# Substitutions in a minibinder against a Cafeteria roenbergensis bromodomain protein

The target is a bromo domain-containing protein from Cafeteria roenbergensis.

Target sequence: MSGDAAAAMLRLRLLQYLARIRRDDCYGLLNDEVNPEEVPGYADVIKQPMAWETMHKKILANEYDSIGAFEADFRLTCDNAMTFNAADTPWHEVATALLKAHGGLRKDSG

Starting minibinder sequence: DEDEDSDEVREEVRRLMRAILRLLQRLQAIVKRHPDNPDLREIYSERNRYARRFIRRRRRSEDDDDDAPDEDEVERLRDVREFLEEVLRARER

Folding the sequences together gives this model.
């Protein structure tokens, strides 16, 4: 398989994974990066913001060279939510549920 | 027909919940900056509990079509959004 074909195949697979993640976050709690102007203090706690829409743009720009790199951003998105938000909040609970449902992406890349 | 009406209600619920959750995220940040304001904390706590229950109920109902949202739920969500908008507007003055 040529390098261009392999990159296109990876991009398609990542879009499919992201679509499943977004379906399970149907209200988009983690879809957009937090706006620091609306949520003061966020940038002091979270050093590497991430979100589904950001990951979508990275897939389209071919910024992922592996499923592992994509999984790292998925985990970062969830970890940020669990770090910033208390356990009894919707963002923390959705992040926990998504990690449970989709936390095996790296294992499938094999 | 009835599938289109259900899809419109589901999409409206998604839109309203997104707006509510963004407002709650902003309110949470304000509550953290004003730890000595018990009224603000109580408002956040009540609406946070509401949002958690709503999301949990949706996860269970994906296995049970009988719990699809309806227009009464849409109206309740509109009321929650409007209330939170008023709270935030008052605090940002």
């Amino acid at each position: 398989m040529s390098g261009d074909a392999a990159a296109a195949m990876l991009r398609l697979r990542l879009l499919q994974y992201l679509a499943r993640i977004r379906r399970d976050d149907c209200y988009g709690l983690l879809n957009d990066e937090v706006n620091p102007e609306e949520v003061p203090g966020y940038a002091d706690v979270i050093k590497q913001p991430m979100a589904w829409e950001t990951m979508h743009k990275k897939i389209l720009a071919n910024e992922y060279d592996s499923i592992g790199a994509f999984e790292a951003d998925f985990r970062l998105t969830c970890d940020n939510a669990m770090t910033f938000n208390a356990a009894d909040t919707p963002w923390h609970e959705v992040a926990t549920a998504l990690l449970k449902a989709h936390g095996g992406l790296r294992k499938d890349s094999g | 027909d009835e599938d289109e009406d259900s899809d419109e209600v589901r999409e409206e619920v998604r839109r309203l919940m997104r707006a509510i959750l963004r407002l709650l995220q902003r309110l949470q940040a304000i509550v953290k900056r004003h730890p000595d304001n018990p009224d603000l904390r109580e408002i956040y706590s009540e609406r946070n509990r509401y949002a958690r229950r709503f999301i949990r109920r949706r996860r269970r109902s994906e296995d049970d079509d009988d719990d699809a949202p309806d227009e009464d739920e849409v109206e309740r969500l509109r009321d929650v959004r409007e209330f939170l908008e008023e709270v935030l507007r008052a605090r940002e003055r």

All structures and outcomes reported here are computed predictions that no experiment has checked.

## The surface around target Val39 and Trp91

The first candidate combines Q25W, F54L and R56N. In the starting design, its parent, binder Gln25 lies against target Val39 and Trp91, Phe54 against target Tyr27, and Arg56 forms a salt bridge with target Glu93. The candidate is a much poorer predicted binder. Trp25 additionally reaches target Val34, Tyr42 and Phe84, but Leu54 and Asn56 largely lose contact, as does binder Arg26 with target Glu38. These losses may outweigh the new packing.

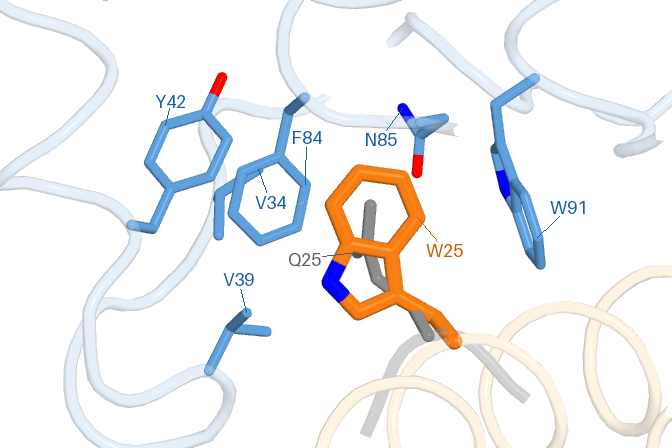
Q25W near target Val39, Phe84 and Trp91, with the old side chain gray, the new one orange and target residues blue. Throughout, dashed lines are the polar contacts of just the one model drawn; the text follows the consensus of the predictions, so the two can differ.

A29F, R33Y and R58L replace residues that touch target Val39, Pro40 and Tyr27, respectively. The result is a far poorer predicted binder. It cannot be placed reliably on the target, so contacts offer no explanation.

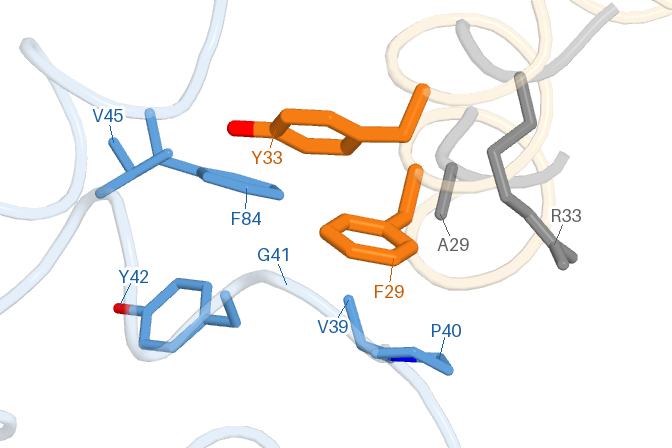
A29F and R33Y with target Val39, Pro40, Tyr42 and Phe84.

L24V shortens a side chain that rests on target Trp91. This gives a poorer predicted binder. Val24 still meets the tryptophan, while binder Arg52 loses its hydrogen bond to the backbone of target Asp88. Valine's shorter reach and lower helix propensity may be responsible.

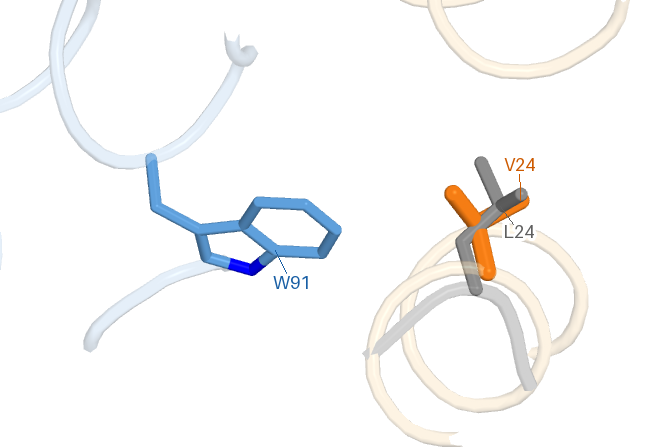
L24V beside target Trp91.

## Target Asp88 to Glu93 and the adjoining hydrophobic patch

R52S removes an arginine that lies along target Asp88, Thr89 and Pro90, hydrogen bonds to the Asp88 backbone and pairs with target Glu93. The candidate is a poorer predicted binder. Ser52 makes only a hydrogen bond to Glu93, and new contacts between binder Gln28 and target Phe84 do not compensate. Arginine's length and charge probably both suit this acidic stretch.

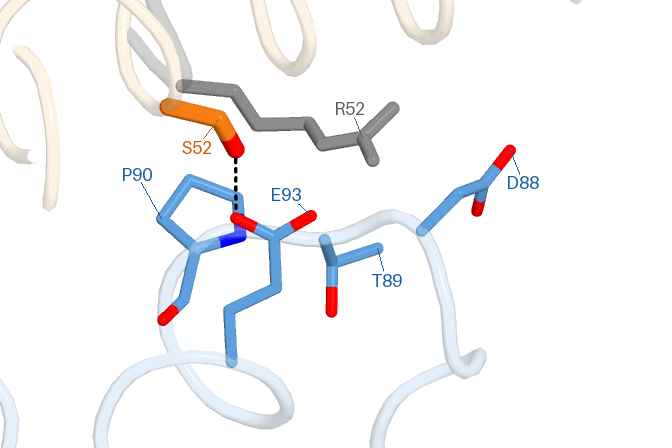
R52S with target Asp88, Thr89, Pro90 and Glu93.

The next candidate carries L21N, R22N and Q28K. Binder Leu21 sits against target Leu29, Pro90 and Trp91, whereas Arg22 only grazes target Asp32, and Gln28 target Phe84, Asn85, Thr89 and Trp91. It is a much poorer predicted binder, with no dependable binding orientation. A polar asparagine facing the hydrophobic patch is a plausible cause, though not an isolated one.

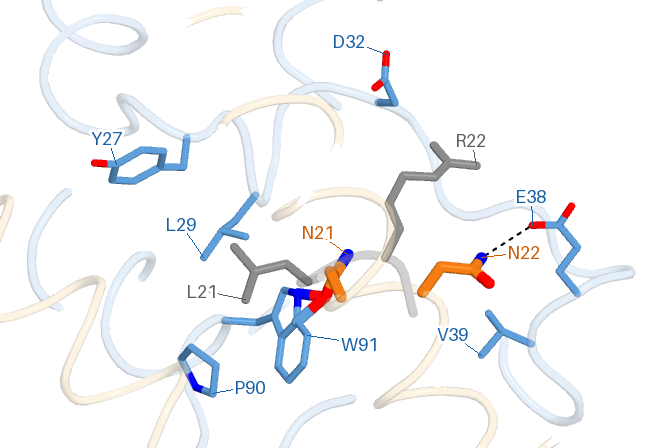
L21N and R22N with target Leu29, Asp32, Pro90 and Trp91.

R26P, K32M and R52N alter binder Arg26, which touches target Glu38, Lys32, which hydrogen bonds to the backbone of target Phe84, and Arg52 on the acidic stretch. Together they yield a far poorer predicted binder. Asn52 keeps the bond to target Asp88 but not the salt bridge, Met32 has no stable contact, and Pro26 scarcely reaches Glu38. Proline may also distort the first helix.

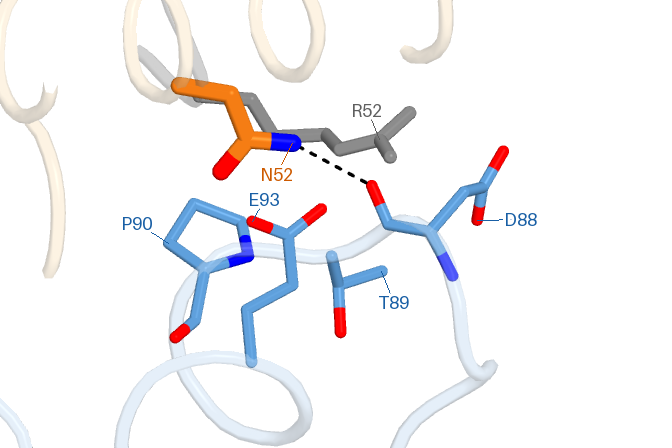
R52N with target Asp88, Thr89, Pro90 and Glu93.

Q25V puts a small hydrophobic residue where glutamine meets target Val39 and Trp91. The candidate is a much poorer predicted binder. Val25 retains both partners, but binder Leu24, Arg26 and Ala29 lose their packing on target Trp91, Glu38 and Val39. The short side chain may change how the helix settles.

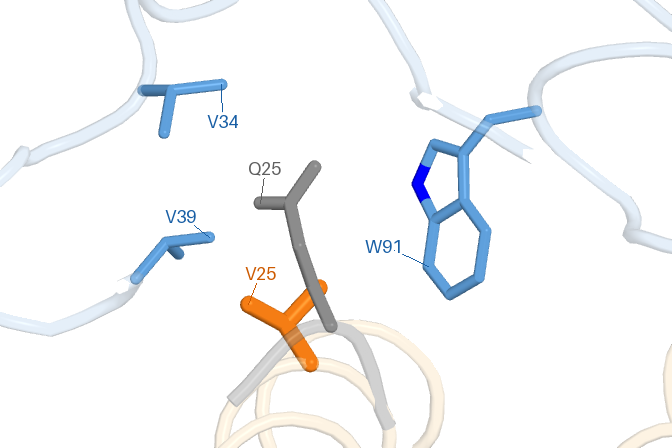
Q25V with target Val34, Val39 and Trp91.

Q25I replaces the same glutamine, between target Val39 and Trp91, with a residue one carbon larger than valine. Predicted binding is essentially unchanged, and the starting design remains the parent. Ile25 adds target Phe84 and leaves neighboring contacts intact, suggesting that its extra reach makes up for valine's shortfall.

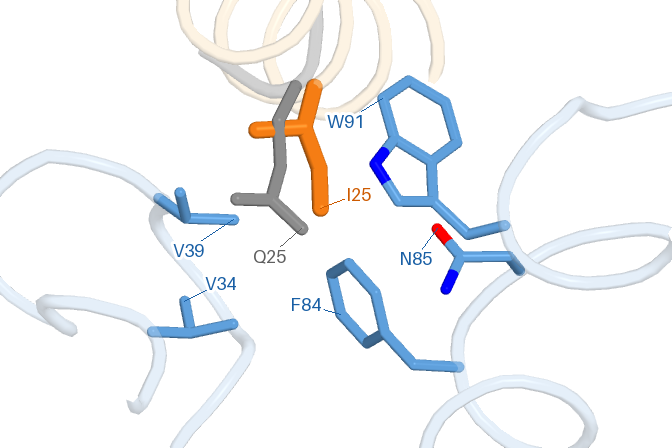
Q25I with target Val39, Phe84 and Trp91.

## Target Tyr27 and Glu93

R14E, L21M and R58L change two arginines lying on target Tyr27 and the leucine on target Leu29, Pro90 and Trp91. This combination is a poorer predicted binder. Each new residue keeps the same partners, so the contacts do not explain the decline. Losing positive charge near an acidic target surface may contribute.

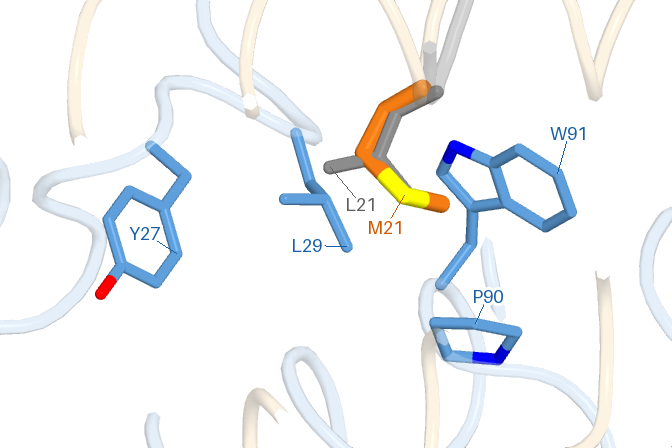
L21M with target Tyr27, Leu29, Pro90 and Trp91.

Q28V, F54Q and R58K affect binder Gln28, in light contact around target Phe84, and binder Phe54 and Arg58, both on target Tyr27. A far poorer predicted binder results. Lys58 holds Tyr27 and adds target Cys26, but Gln54 only brushes the tyrosine and Val28 remains marginal. Lost aromatic packing at position 54 is a possible reason, although it is never tested alone.

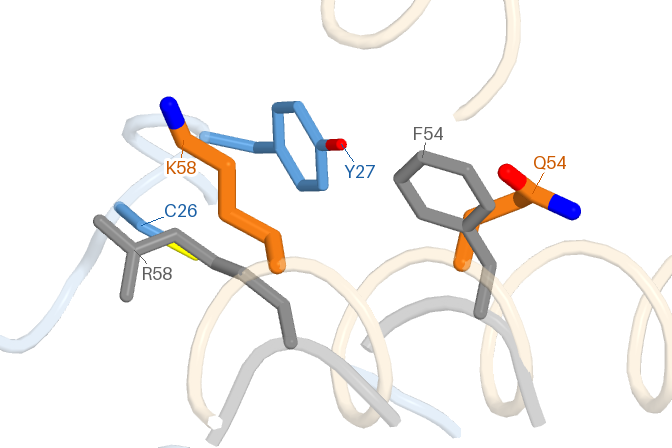
R58K and F54Q beside target Cys26 and Tyr27.

R56I exchanges an arginine that forms a salt bridge with target Glu93. The candidate is a poorer predicted binder than the parent. Ile56 hardly contacts the glutamate, and the lost charge pairing probably outweighs new packing between binder Asn48 and target Thr89.

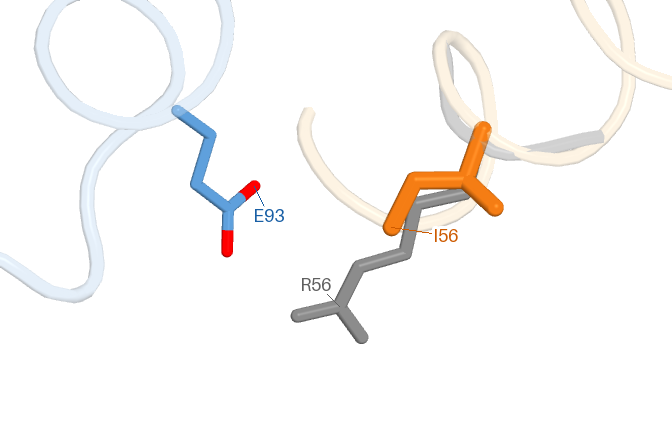
R56I beside target Glu93.

R26K, R52K and R56F replace the arginine on target Glu38 and both arginines paired with target Glu93. The outcome is a poorer predicted binder. The lysines preserve their predecessors' contacts, while Phe56 trades the salt bridge for packing against target Glu93 and Val94, and binder Arg18 stops packing on target Tyr27. As with R56I, the missing charge may matter.

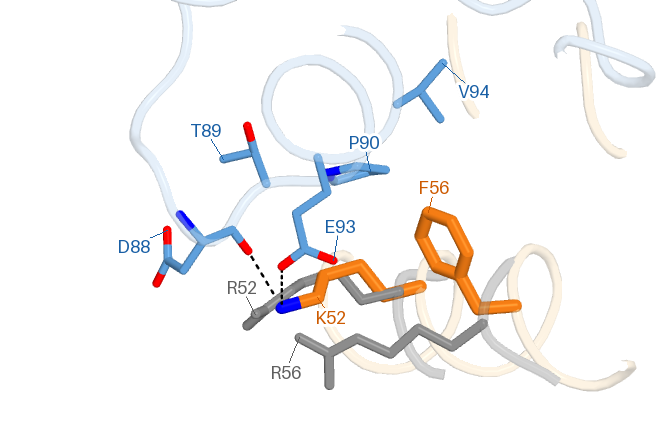
R52K and R56F with target Asp88, Pro90, Glu93 and Val94.

## Target Trp91 and the surrounding loops

Q25L substitutes leucine for the glutamine on target Val39 and Trp91. This candidate is a better predicted binder and becomes the parent. Leu25 keeps both partners and adds target Val34, although binder Leu21 loses contact with Trp91 and Arg52 loses its bond to target Asp88. Leucine probably fits well because it is longer than valine, less bulky than tryptophan and more suited to a helix than isoleucine.

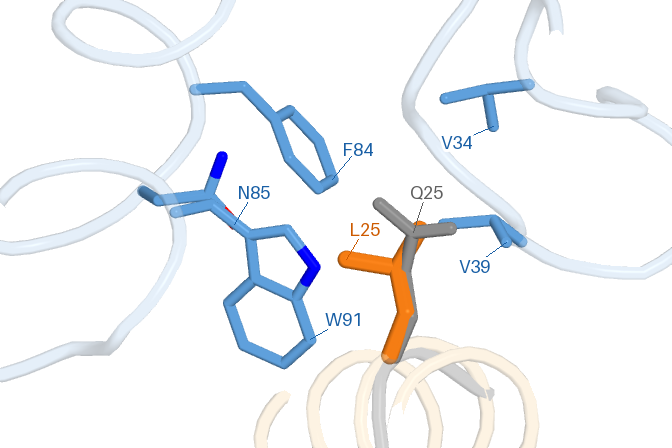
Q25L with target Val34, Val39, Phe84 and Trp91.

K32R, Y44W and R59K are added to this parent. Binder Lys32 and Arg59 hydrogen bond to the backbones of target Phe84 and Asp24, respectively, and Tyr44 skims target Thr89 and Trp91. The result is a better predicted binder, and all three substitutions are carried forward with Q25L. Arg32 keeps its bond, Lys59 only grazes target Ala97, Trp44 packs against Thr89 and Trp91, and binder Asn48 gains Thr89. The larger ring is a plausible source of the gain, but its effect is not separated from the others.

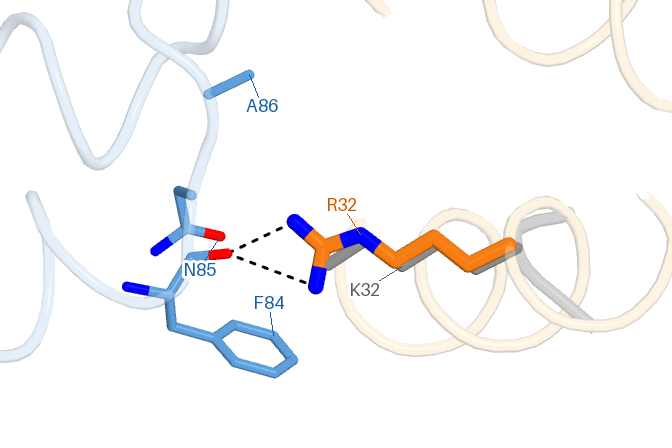
K32R with target Phe84, Asn85 and Ala86.

L21H places histidine at the position facing target Leu29, Pro90 and Trp91. It makes a much poorer predicted binder. His21 hydrogen bonds to target Asn85 and Trp91 but leaves Leu29 and Pro90. Binder Met17 and Arg18 also stop packing on target Tyr27, and Leu25 on Trp91. Satisfying the polar ring appears to disturb hydrophobic packing along the helix.

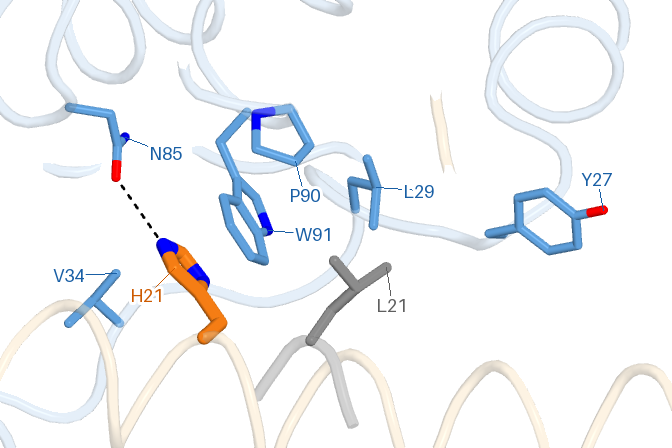
L21H with target Leu29, Asn85, Pro90 and Trp91.

A19D, R26I and E62Q involve binder Ala19, which has no consistent partner, Arg26, which lies on target Glu38, and Glu62, which just reaches target Cys26. The candidate is a far poorer predicted binder. Ile26 still touches Glu38 and the other two make no lasting contact, while binder Trp44 loses target Trp91, and Asn48 and Arg52 lose target Thr89. A more negative charge may be unfavorable, but these distant losses have no clear explanation.

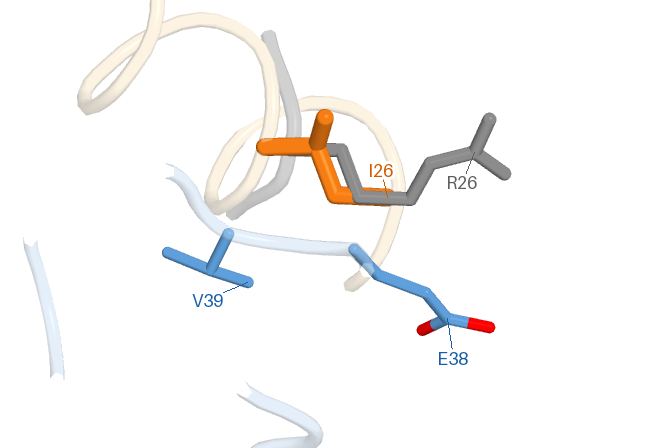
R26I beside target Glu38 and Val39.

R33K changes the arginine resting on target Pro40. The candidate is a comparable predicted binder, and the parent is retained. Lys33 makes the same contact, which probably needs only the aliphatic stem that both residues share.

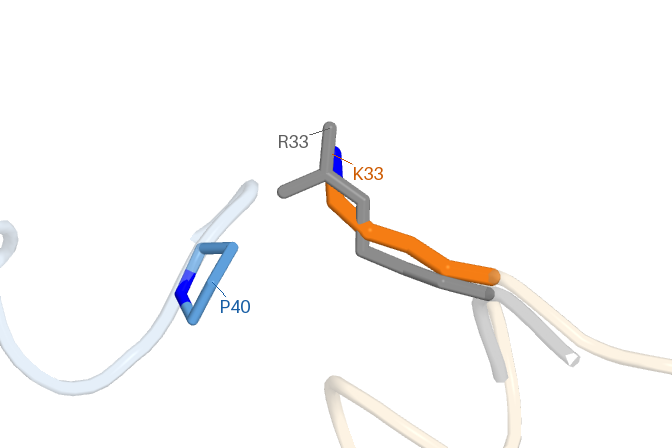
R33K beside target Pro40.

L21G, N48H and R52K alter the leucine on the hydrophobic patch, the asparagine on target Asp88 and Thr89, and the arginine paired with target Glu93. They produce a poorer predicted binder. His48 keeps its backbone hydrogen bond and Lys52 the salt bridge, but Gly21 has little contact with target Leu29 or Trp91. An unfilled patch and a more flexible helix are likely contributors.

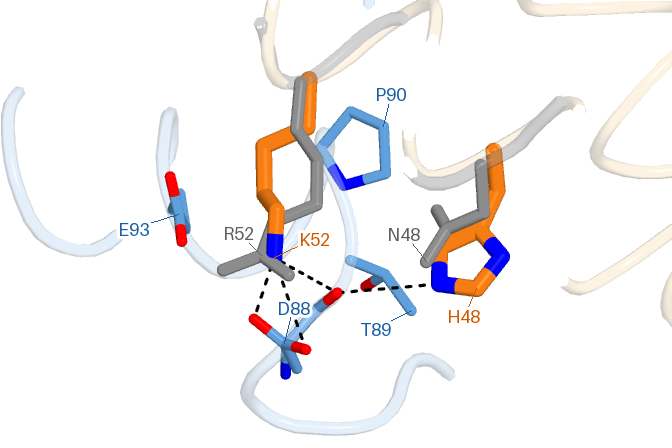
R52K and N48H with target Asp88, Thr89, Pro90 and Glu93.

## The interface as a whole

The best design overall carries Q25L, K32R, Y44W and R59K. It is a better predicted binder than the starting design, and its interface is modelled with confidence.

Final sequence: DEDEDSDEVREEVRRLMRAILRLLLRLQAIVRRHPDNPDLREIWSERNRYARRFIRRRKRSEDDDDDAPDEDEVERLRDVREFLEEVLRARER

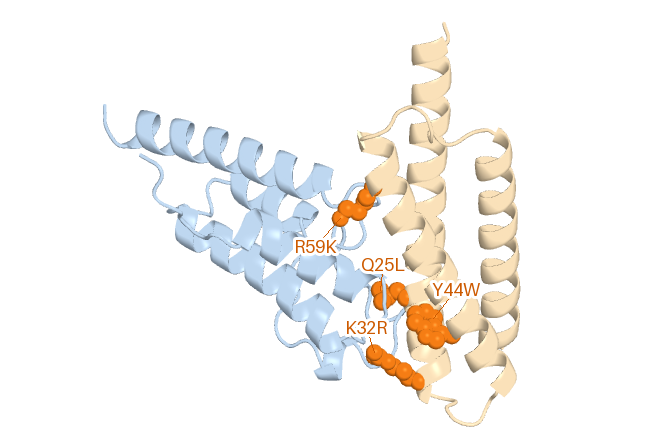
The final complex, with the target pale blue, the binder pale orange and side chains that differ from the start as orange spheres.

The predictions favor a hydrophobic center around target Trp91, formed by leucines at binder positions 21, 24 and 25 and probably helped by tryptophan at 44. Shape matters at position 25, where leucine improves on glutamine, isoleucine matches it and valine falls far short. A second cluster, binder Arg14, Met17, Arg18, Phe54, Ile55 and Arg58, surrounds target Tyr27 with long or hydrophobic side chains, although it is probed only by combined substitutions.

Around this center, the predictions favor long, positive side chains: at binder position 52 for target Glu93, at 26 near target Glu38, and at 32 for the backbone of target Phe84. Binder Asn48 supplies a hydrogen bond to the backbone of target Asp88, and position 33 accepts arginine or lysine. Arginine is also preferred to isoleucine at 56, though its salt bridge does not appear in the final model.

The changes to avoid, on this computed evidence, are polar residues or glycine at position 21, valine at 24 or 25, and a short neutral residue at 52. Proline within the first helix and losses of positive charge are probably unfavorable too.